Mutations in an antibody Fv against a Leptospira thioredoxin domain-containing protein

The target was a thioredoxin domain-containing protein from Leptospira: MKQYTIRTLISIFIFALLQCGSGIELTELPIGGNIEAIDKTGTKVNLQSFPEPVLLVFFGYTYCPDFCPNTFAKIKAATEGLSSLEKNHFRVIFVSIDPERDSTETVNKYVQFYIPNASGFSFDLATTNQIVKQYAAYVEKTKDGLSFDHSTYVYVLDSKRKTRKLIKSTDPKEVITKTIQALSGNSVQSK

The starting Fv, with VH and VL each numbered sequentially, was: VH: QVQLVQSGAEVKKPGASVKVSCKASGYTFTAFAINWMRQAPGQGLEWMGWILPVFGITTYADKFQGRVTFTLDTSISTAYMELSRLRSDDTAVYYCARLVFLGPEGDIETIWGQGTLVTVSS VL: DVVMTQSPLSLPVTLGQPASISCRSSQSLVNLDGTNLLHWYLQKPGQSPQLLIYEASNRASGVPDRFSGSGSGTDFTLKISRVEAEDVGVYYCMQSFQARRTFGQGTKLEIK

The two are predicted to dock like this:
């Protein structure tokens, strides 16, 4: 009888600790969210079909000389110190804003060159504009026609694909690290 | 140590071509654009263009369109700038650079090559 | 192309005194996220240029806090609170808003 009571108390205590484990409150934002659409190859895309509990959604294009590579370098730096298990808890989702020049194959190879846990997509122009509006990720081609003025945020989605954080290009890399850890739960520990 | 090391000074005649090399070390060469600039004697900096090593994507300044070609050899981490149909007003110091605009907690920073003097004289 | 205009082009300063350099662009450099894509470089005598300030107001790694940048849209300012002998050189603003980058003409800072 005493052994059964001790096991019950230990289980309750462990459960209470897990419920109090979040150090960050991440309010659900009214922008972004799930993407469900057909890419330029006719393949159905649904962000809910990815197994990772955390998605980092980022808008860009393969002709971008500095902003996109710089963002990938920041993400890589922020995630280098994660354990092998924690690295399986996130994926980078790269959405092209330049469907005229970018194919899905090119964009996917592009993003995976920088980030192994990444998937890249290019949609037709109408779908691209819908997703950009959904994310409030404004896009405007510059006057020279060669580049875009566009959102530079990293949009962090939880396991239900709700947007929980906008990470600015000027935020320290630790914001990325802490957000991934908070949204993936703290059940994974380094030994 | 991150470095960009350029080829040595060159003297050319009008109408010739020049090819300047820029060898990278200490970082993943294919991860970042290489920009090319020049600076004529006593003058300011002038941007010539950039190349993205991943796919060899180039953008050239209008002034140099049709005369400049950027290439790379990823096996030796080297970028090249070739300027053709040289004129005396192409006399300048030519720079390659990795231009990065990140905060201090990034391990990625802007690095310029040492410059290559190209003299075009009759 | 975006025209970048610096003022003054020559700036003699007494050691220990403040200095101010203006950069004006022919179009707004503010992106849709509110970031100003304007950067400052210093070229010391006989050296390659070095980044001082990025995105209008952020100091690059290793840049002393006596350097500060400000401004938005089309008007930008670099300030040195107390000029030191090592600050001698040519200061350039550069825009990265368009794929085709452009530099200002340069401001030569000299000690009186």
């Amino acid at each position: 009888m005493k052994q059964y009571t001790i096991r019950t108390l230990i289980s309750i205590f462990i459960f209470a600790l897990l419920q109090c484990g979040s150090g960050i409150e991440l309010t659900e934002l009214p922008i972004g969210g799930n993407i469900e659409a057909i890419d330029k190859t006719g393949t159905k895309v649904n962000l809910q079909s990815f197994p990772e509990p955390v998605l980092l959604v980022f808008f860009g294009y393969t002709y971008c000389p500095d902003f996109c590579p710089n963002t990938f370098a920041k993400i890589k730096a922020a995630t280098e110190g994660l354990s092998s298990l924690e690295k399986n808890h996130f994926r980078v989702i790269f959405v092209s804003i330049d469907p005229e020049r970018d194919s899905t194959e090119t964009v996917n190879k592009y993003v995976q060159f920088y980030i192994p846990n990444a998937s890249g997509f290019s949609f037709d122009l109408a779908t691209t504009n819908q997703i950009v509006k959904q994310y409030a990720a404004y896009v405007e081609k510059t006057k020279d026609g060669l580049s875009f003025d566009h959102s530079t945020y990293v949009y962090v989605l939880d396991s239900k694909r709700k947007t929980r954080k906008l990470i600015k290009s000027t935020d320290p890399k630790e914001v990325i690290t802490k957000t991934i850890q908070a949204l993936s739960g703290n059940s994974v520990q380094s030994k | 140590q991150v470095q960009l090391v350029q080829s040595g000074a060159e003297v050319k005649k009008p109408g010739a071509s020049v090819k300047v090399s820029c060898k990278a070390s200490g970082y993943t060469f294919t991860a970042f654009a290489i920009n090319w600039m020049r600076q004529a004697p006593g003058q300011g900096l002038e941007w010539m263009g950039w190349i993205l090593p991943v796919f060899g994507i180039t953008t050239y300044a209008d002034k140099f369109q049709g005369r400049v070609t950027f290439t790379l050899d990823t096996s030796i981490s080297t970028a090249y700038m070739e300027l053709s149909r040289l004129r005396s007003d192409d006399t300048a110091v030519y720079y390659c650079a990795r231009l990065v605009f990140l905060g201090p907690e990034g391990d990625i920073e802007t690095i310029w090559g040492q410059g290559t003097l190209v003299t075009v004289s009759s | 192309d975006v025209v970048m205009t610096q003022s003054p082009l020559s700036l003699p300063v007494t050691l220990g005194q403040p200095a101010s350099i203006s950069c004006r662009s022919s179009q707004s450099l503010v992106n849709l996220d509110g970031t100003n894509l304007l950067h400052w470089y210093l070229q010391k005598p006989g050296q390659s240029p070095q980044l001082l300030i990025y995105e209008a107001s952020n100091r690059a790694s290793g840049v002393p806090d006596r350097f500060s940048g400000s401004g938005s849209g089309t008007d930008f300012t670099l300030k040195i609170s107390r000029v030191e002998a090592e600050d001698v050189g040519v200061y350039y603003c550069m825009q990265s808003f368009q794929a085709r980058r452009t530099f200002g003409q340069g401001t030569k800072l000299e000690i009186k």

Every structure and binding outcome here was predicted by computation, and none was measured.

Round 1 mutated VH threonine 30 to arginine in CDR-H1. The starting Fv could not be placed reliably on the target, so the threonine's contacts were unknown. Given this mutation, the binder was predicted to bind far better. VH Arg30 lay against target Phe113, perhaps because its long chain and flat, charged tip suited an aromatic ring. This variant became the baseline, the design on which further mutations were made.

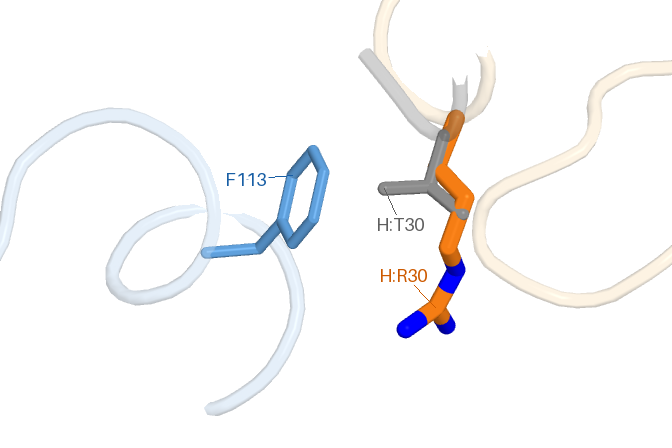
VH threonine 30 to arginine beside target Phe113, with the old side chain gray, the new one orange and the target blue. Dashes in these pictures mark polar contacts in a single prediction; the discussion ignores those that don't recur across predictions.

Round 2 changed VH isoleucine 57 to histidine in CDR-H2, where the isoleucine had rested on target Tyr63. Set against the baseline, the variant showed superior predicted binding. VH His57 kept the Tyr63 contact while also touching and hydrogen bonding to target Thr62, and VH Val54 gained contact with target Tyr110. The likely advantage was a ring that could both pack and form a polar bond. The mutation was kept.

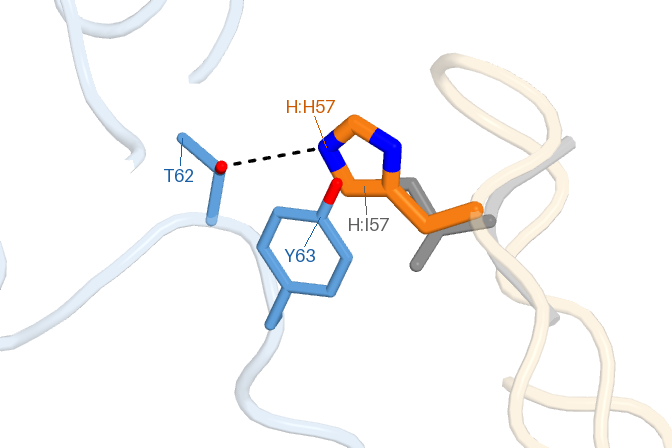
VH isoleucine 57 to histidine, with target Thr62 and Tyr63.

Round 3 combined VH glutamate 105 to aspartate with VH glycine 106 to leucine. Neither CDR-H3 residue had made steady contact with the target. The modelled complex was tighter than the baseline's. VH Asp105 formed a salt bridge and a backbone hydrogen bond with target Lys173, despite sitting near the like-charged target Glu174. VH Leu106 settled against target Ala73, Lys74 and Ala77, where methyl groups and the lysine's carbon chain plausibly offered a nonpolar patch of helix. Either mutation could have supplied the gain, and both entered the baseline.

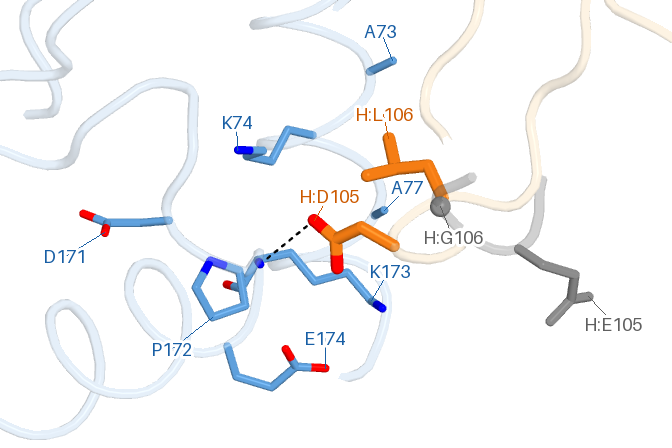
VH glutamate 105 to aspartate and glycine 106 to leucine, with the old binder laid onto the new pose near target Ala73, Lys74, Ala77, Lys173 and Glu174.

Round 4 changed VH alanine 31 to tyrosine and VH phenylalanine 32 to isoleucine in CDR-H1. The alanine's backbone had hydrogen bonded to target Tyr114, and the phenylalanine had covered target Pro69. Relative to the baseline, the pair was expected to bind worse. VH Tyr31 kept the bond and added packing against target Phe113 and Tyr114, but VH Ile32 left Pro69 and only grazed target Asn70. Aromatic rings stack well on proline, so that loss may have outweighed the added packing. Neither mutation was kept.

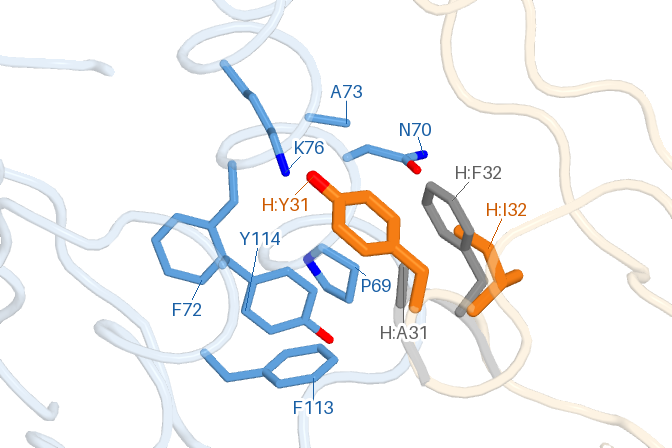
VH alanine 31 to tyrosine and phenylalanine 32 to isoleucine, with target Pro69, Asn70, Phe113 and Tyr114.

Round 5 mutated VH leucine 52 to lysine in CDR-H2. The leucine had nestled against target Tyr63 and Pro65. For this variant, the interface was computed to be far weaker. VH Lys52 traded that packing for hydrogen bonds to target Tyr110 and the backbone of target Thr62 and Cys64, while VL Leu37 lost target Phe67. The new bonds probably could not repay the lost hydrophobic contact and the cost of taking a charge out of water. The baseline stood.

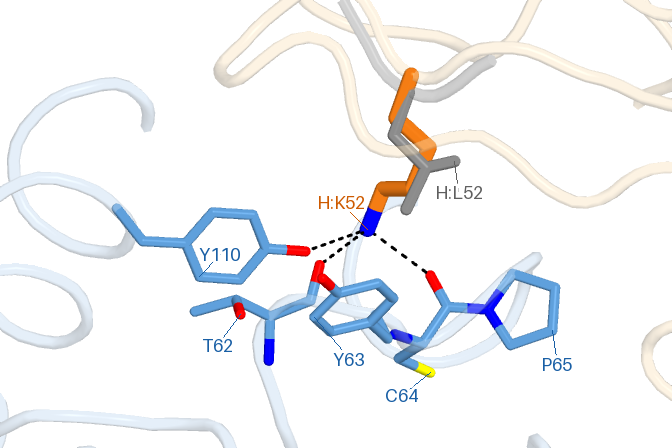
VH leucine 52 to lysine, with target Thr62, Tyr63, Cys64, Pro65 and Tyr110.

Round 6 paired VH leucine 102 to lysine in CDR-H3 with VL alanine 99 to arginine in CDR-L3. The leucine had touched target Asn70. The alanine had touched target Leu146 and hydrogen bonded through its backbone to target Asp144 and Ser147. Against the baseline, the mutations were predicted to leave a far poorer binder. The Asn70 and Leu146 contacts survived, but those backbone bonds vanished, VH Val54 lost target Tyr110, and VH Phe55 lost target Lys109. The bulky arginine may have displaced its loop, although the lysine could also have contributed. Both were dropped.

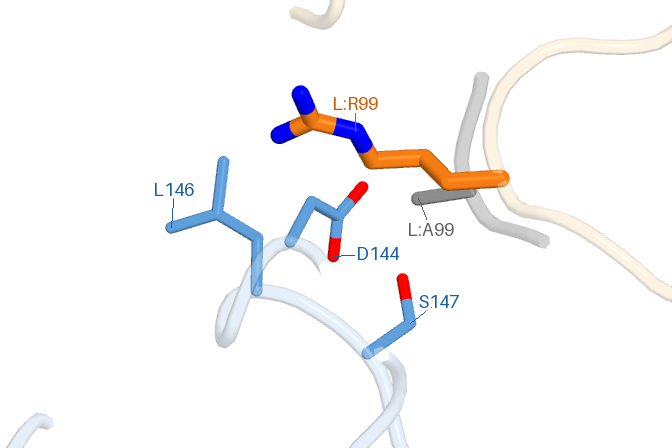
VL alanine 99 to arginine, with target Asp144, Leu146 and Ser147.

Round 7 changed VH arginine 30 to isoleucine and VH valine 54 to tyrosine. The arginine had lain on target Phe113, and the valine, in CDR-H2, had sat among target Tyr110, Phe113 and Tyr114. With these mutations, the binder was expected to bind worse. VH Ile30 still reached Phe113, but VH Tyr54 missed Tyr114, and VH Phe55 lost target Lys109. New contacts from VH Ala31 to target Phe113 and VH Leu106 to target Lys173 apparently did not compensate. Tyrosine may have fitted the aromatic cluster poorly, though removing the arginine could also have mattered. The baseline was unchanged.

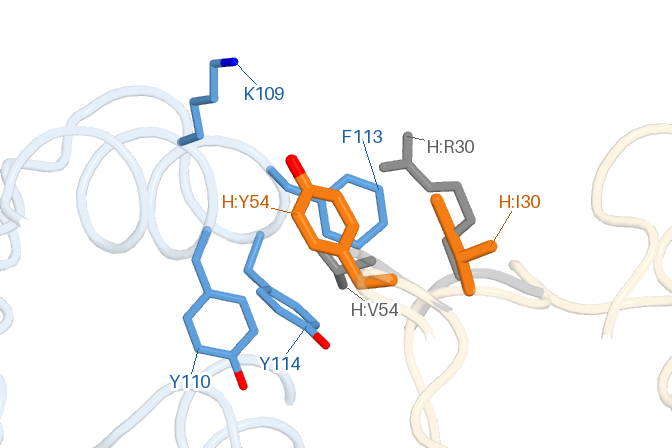
VH valine 54 to tyrosine and arginine 30 to isoleucine, with target Lys109, Tyr110, Phe113 and Tyr114.

Round 8 mutated VL serine 96 to arginine and VL glutamine 98 to aspartate in CDR-L3. The serine had only brushed target Asp66, and the glutamine had leaned on target Asp144. When the variant was compared with the baseline, their predicted binding was about the same. VL Arg96 formed a salt bridge with Asp66, whereas VL Asp98 put a negative charge against Asp144. Attraction and repulsion may have cancelled, or both may have been small. Neither mutation was carried forward.

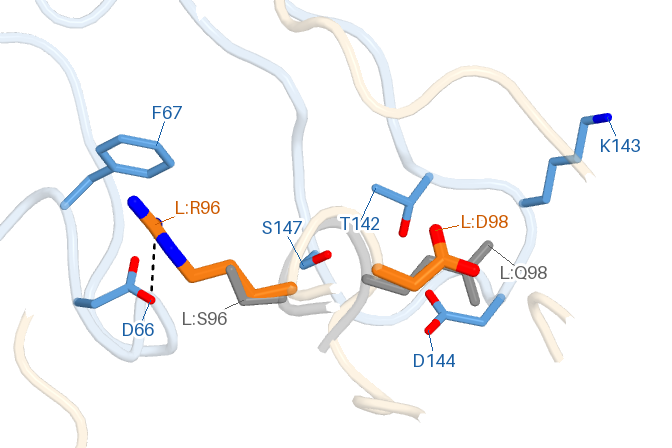
VL glutamine 98 to aspartate and serine 96 to arginine, with target Asp66 and Asp144.

Round 9 combined VH leucine 102 to histidine with VL glutamine 98 to lysine. The old residues had touched target Asn70 and Asp144, respectively. The modelled complex was far looser than the baseline's. VH His102 still met Asn70, while VL Lys98 left Asp144 for a salt bridge with target Asp149. VL Phe97 lost its contact with Asp149, and VL Ala99 lost its backbone bond to target Ser147. The new bridge may have disturbed CDR-L3, or VH 102 may have needed a nonpolar residue, which would also fit round 6. Both mutations were discarded.

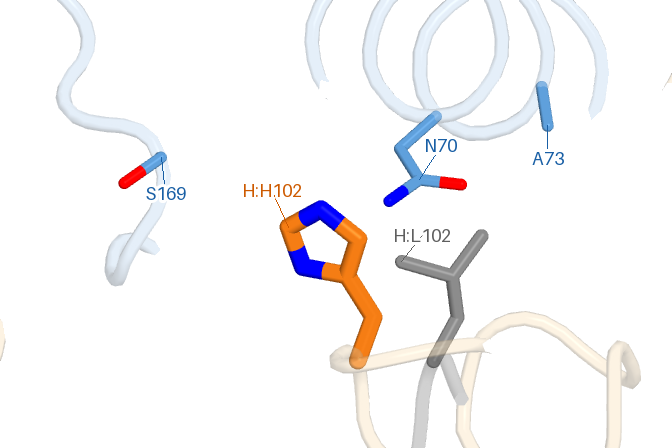
VH leucine 102 to histidine, with target Asn70, Ala73 and Ser169.

Round 10 changed VH valine 54 to tryptophan and VH isoleucine 108 to phenylalanine. The valine had contacted target Tyr110, Phe113 and Tyr114, while the isoleucine, in CDR-H3, had scarcely reached target Ala73. For this variant, the predicted interface was far weaker. VH Trp54 met target Lys109, Tyr110 and Phe113 but missed Tyr114, and VH Phe108 found no stable partner. VH Phe55 lost Lys109, and VH His57 lost both its bond and its packing with target Thr62. As in round 7, a large ring at VH 54 seemed to crowd its neighbours, though it was never tested alone. The baseline remained.

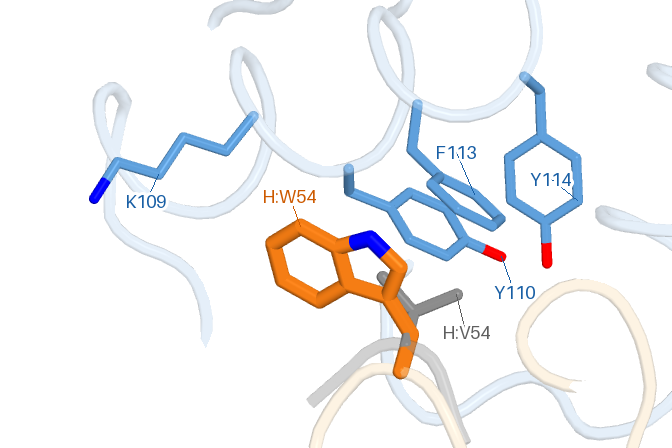
VH valine 54 to tryptophan, with target Lys109, Tyr110, Phe113 and Tyr114.

Round 11 paired VH phenylalanine 55 to leucine in CDR-H2 with VL leucine 32 to valine in CDR-L1. The phenylalanine had touched target Thr62, Thr106, Lys109 and Tyr110. The leucine had touched target Tyr138 and Asp149, bonding to the latter through its backbone. Relative to the baseline, the pair was predicted to bind better. VH Leu55 retained only Thr62 and Tyr110, while VL Val32 kept the old contacts and added target His150. Smaller side chains may have seated more comfortably, but the contacts did not clearly explain the gain. Both mutations joined the baseline.

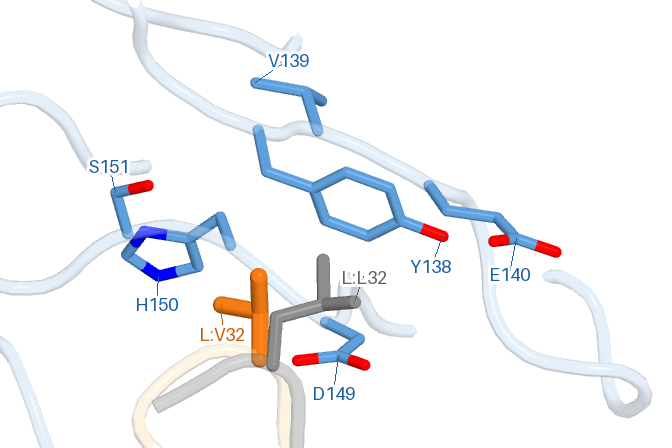
VL leucine 32 to valine, with target Tyr138, Asp149 and His150.

Round 12 mutated VH histidine 57 to arginine and VL alanine 99 to serine. The histidine had engaged target Thr62 and Tyr63, and the alanine target Asp144, Leu146 and Ser147. Against the baseline, the mutations were predicted to leave binding essentially unchanged. VH Arg57 still hydrogen bonded to Thr62 and rested on Tyr63, and VL Ser99 preserved the alanine's contacts, including its backbone bonds. VH Leu52 lost target Tyr63 and Pro65, while VH Ala33 picked up Pro65. Each replacement probably did much the same job as its predecessor. Neither was adopted.

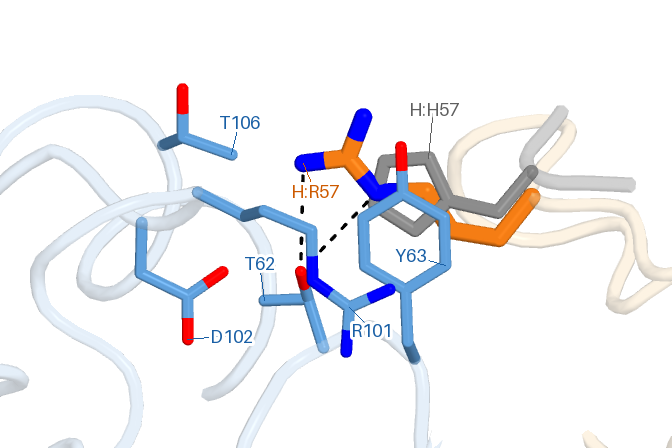
VH histidine 57 to arginine, with target Thr62 and Tyr63.

Round 13 changed VL asparagine 31 to tyrosine and VL aspartate 33 to threonine in CDR-L1. The asparagine had skimmed target Phe67 and Asp149, and the aspartate had hydrogen bonded to target Thr152. Given this pair, the binder was expected to bind about as well as the baseline. VL Tyr31 pressed against Asp149, and VL Thr33 touched Thr152 without the bond. VL Gln98 gained a hydrogen bond to the backbone of target Asp144, but VL Leu37 lost Phe67 and VL Phe97 lost Asp149. Gains and losses plausibly balanced, and the baseline was retained.

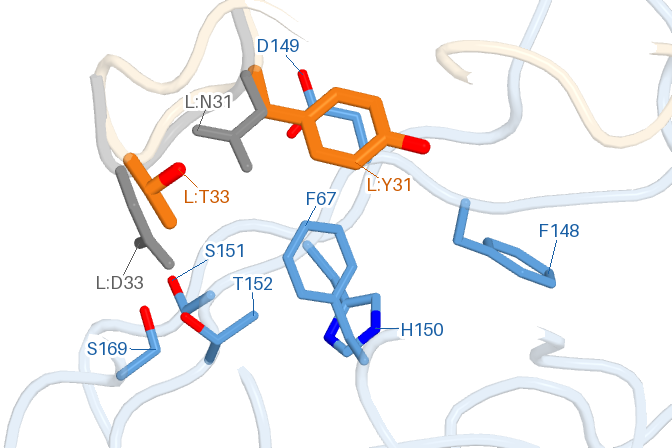
VL aspartate 33 to threonine and asparagine 31 to tyrosine, with target Phe67, Asp149 and Thr152.

Round 14 combined VH aspartate 105 to lysine with VL alanine 99 to glutamine. The aspartate had held target Lys173 through a salt bridge, hydrogen bonds and packing, and the alanine's backbone had bonded to target Asp144 and Ser147. Set against the baseline, the variant showed inferior predicted binding. VH Lys105 merely grazed target Pro172, and VH Leu106 lost target Ala73. VL Gln99 touched target Leu146 and Ser147 and bonded to the backbone of target Tyr63 and Leu146, but the alanine's bonds disappeared, as did the backbone bond from VL Arg100 to Asp144. Charge reversal beside Lys173 and added bulk at VL 99 were both plausible causes. Neither mutation was kept.

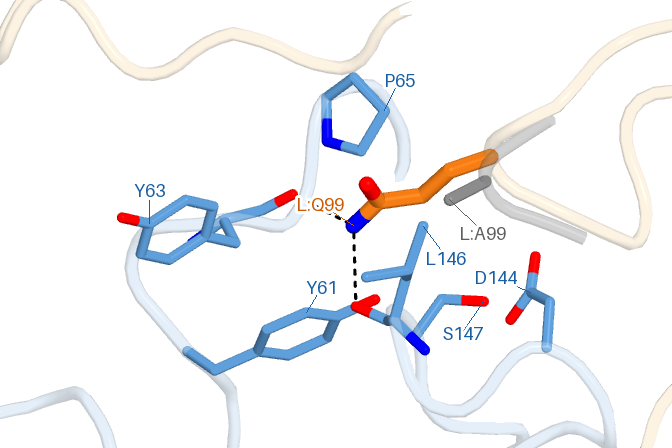
VL alanine 99 to glutamine, with target Tyr63, Asp144, Leu146 and Ser147.

The best design overall was the baseline from round 11, which was predicted to bind far better than the start and had a confidently modelled interface. It carried VH Arg30, Leu55, His57, Asp105 and Leu106, together with VL Val32.

Its sequence was: VH: QVQLVQSGAEVKKPGASVKVSCKASGYTFRAFAINWMRQAPGQGLEWMGWILPVLGHTTYADKFQGRVTFTLDTSISTAYMELSRLRSDDTAVYYCARLVFLGPDLDIETIWGQGTLVTVSS VL: DVVMTQSPLSLPVTLGQPASISCRSSQSLVNVDGTNLLHWYLQKPGQSPQLLIYEASNRASGVPDRFSGSGSGTDFTLKISRVEAEDVGVYYCMQSFQARRTFGQGTKLEIK

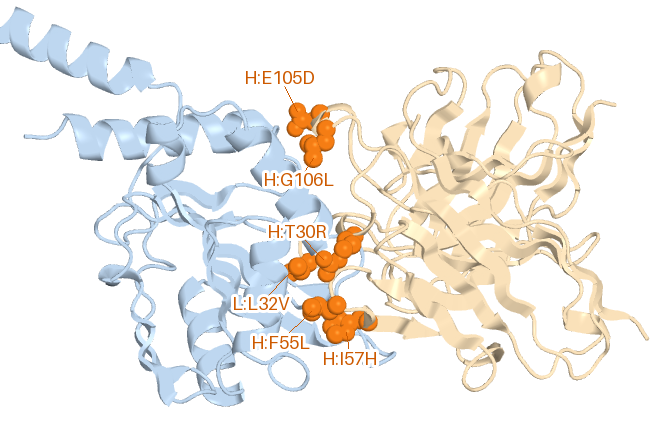
The whole final complex, with the target pale blue, the binder pale orange and the side chains that differ from the start as orange spheres.

On VH, the predictions favored Arg30 against target Phe113 and a compact Val54 among target Tyr110, Phe113 and Tyr114. They favored hydrophobic cover for target Thr62, Tyr63 and Pro65, supplied by VH Trp50, Leu52 and Leu55, with histidine or arginine at VH 57 to hydrogen bond to Thr62. The preferred design also placed aromatic VH Phe32 on target Pro69, leucines at VH 102 and 106 along the helical stretch around target Asn70 and Ala73, and a short acid at VH 105 beside target Lys173.

On VL, the predictions favored a small residue at 99, alanine or serine, that left the backbone bonded to target Asp144 and Ser147. Around it, the best design set nonpolar VL Val32 against target Tyr138, Asp149 and His150, VL Leu37 on target Phe67, VL Phe97 on target Thr142 and Asp149, and basic VL Arg101 opposite target Asp66.

The clearest thing to avoid was lysine at VH 52. On the less certain evidence of paired mutations, the predictions also disfavored large rings at VH 54, loss of the ring at VH 32, polar or charged residues at VH 102, a positive charge at VH 105 or VL 98, and long side chains at VL 99. A new hydrogen bond or salt bridge generally did not improve predicted binding when existing packing or backbone bonds were lost alongside it.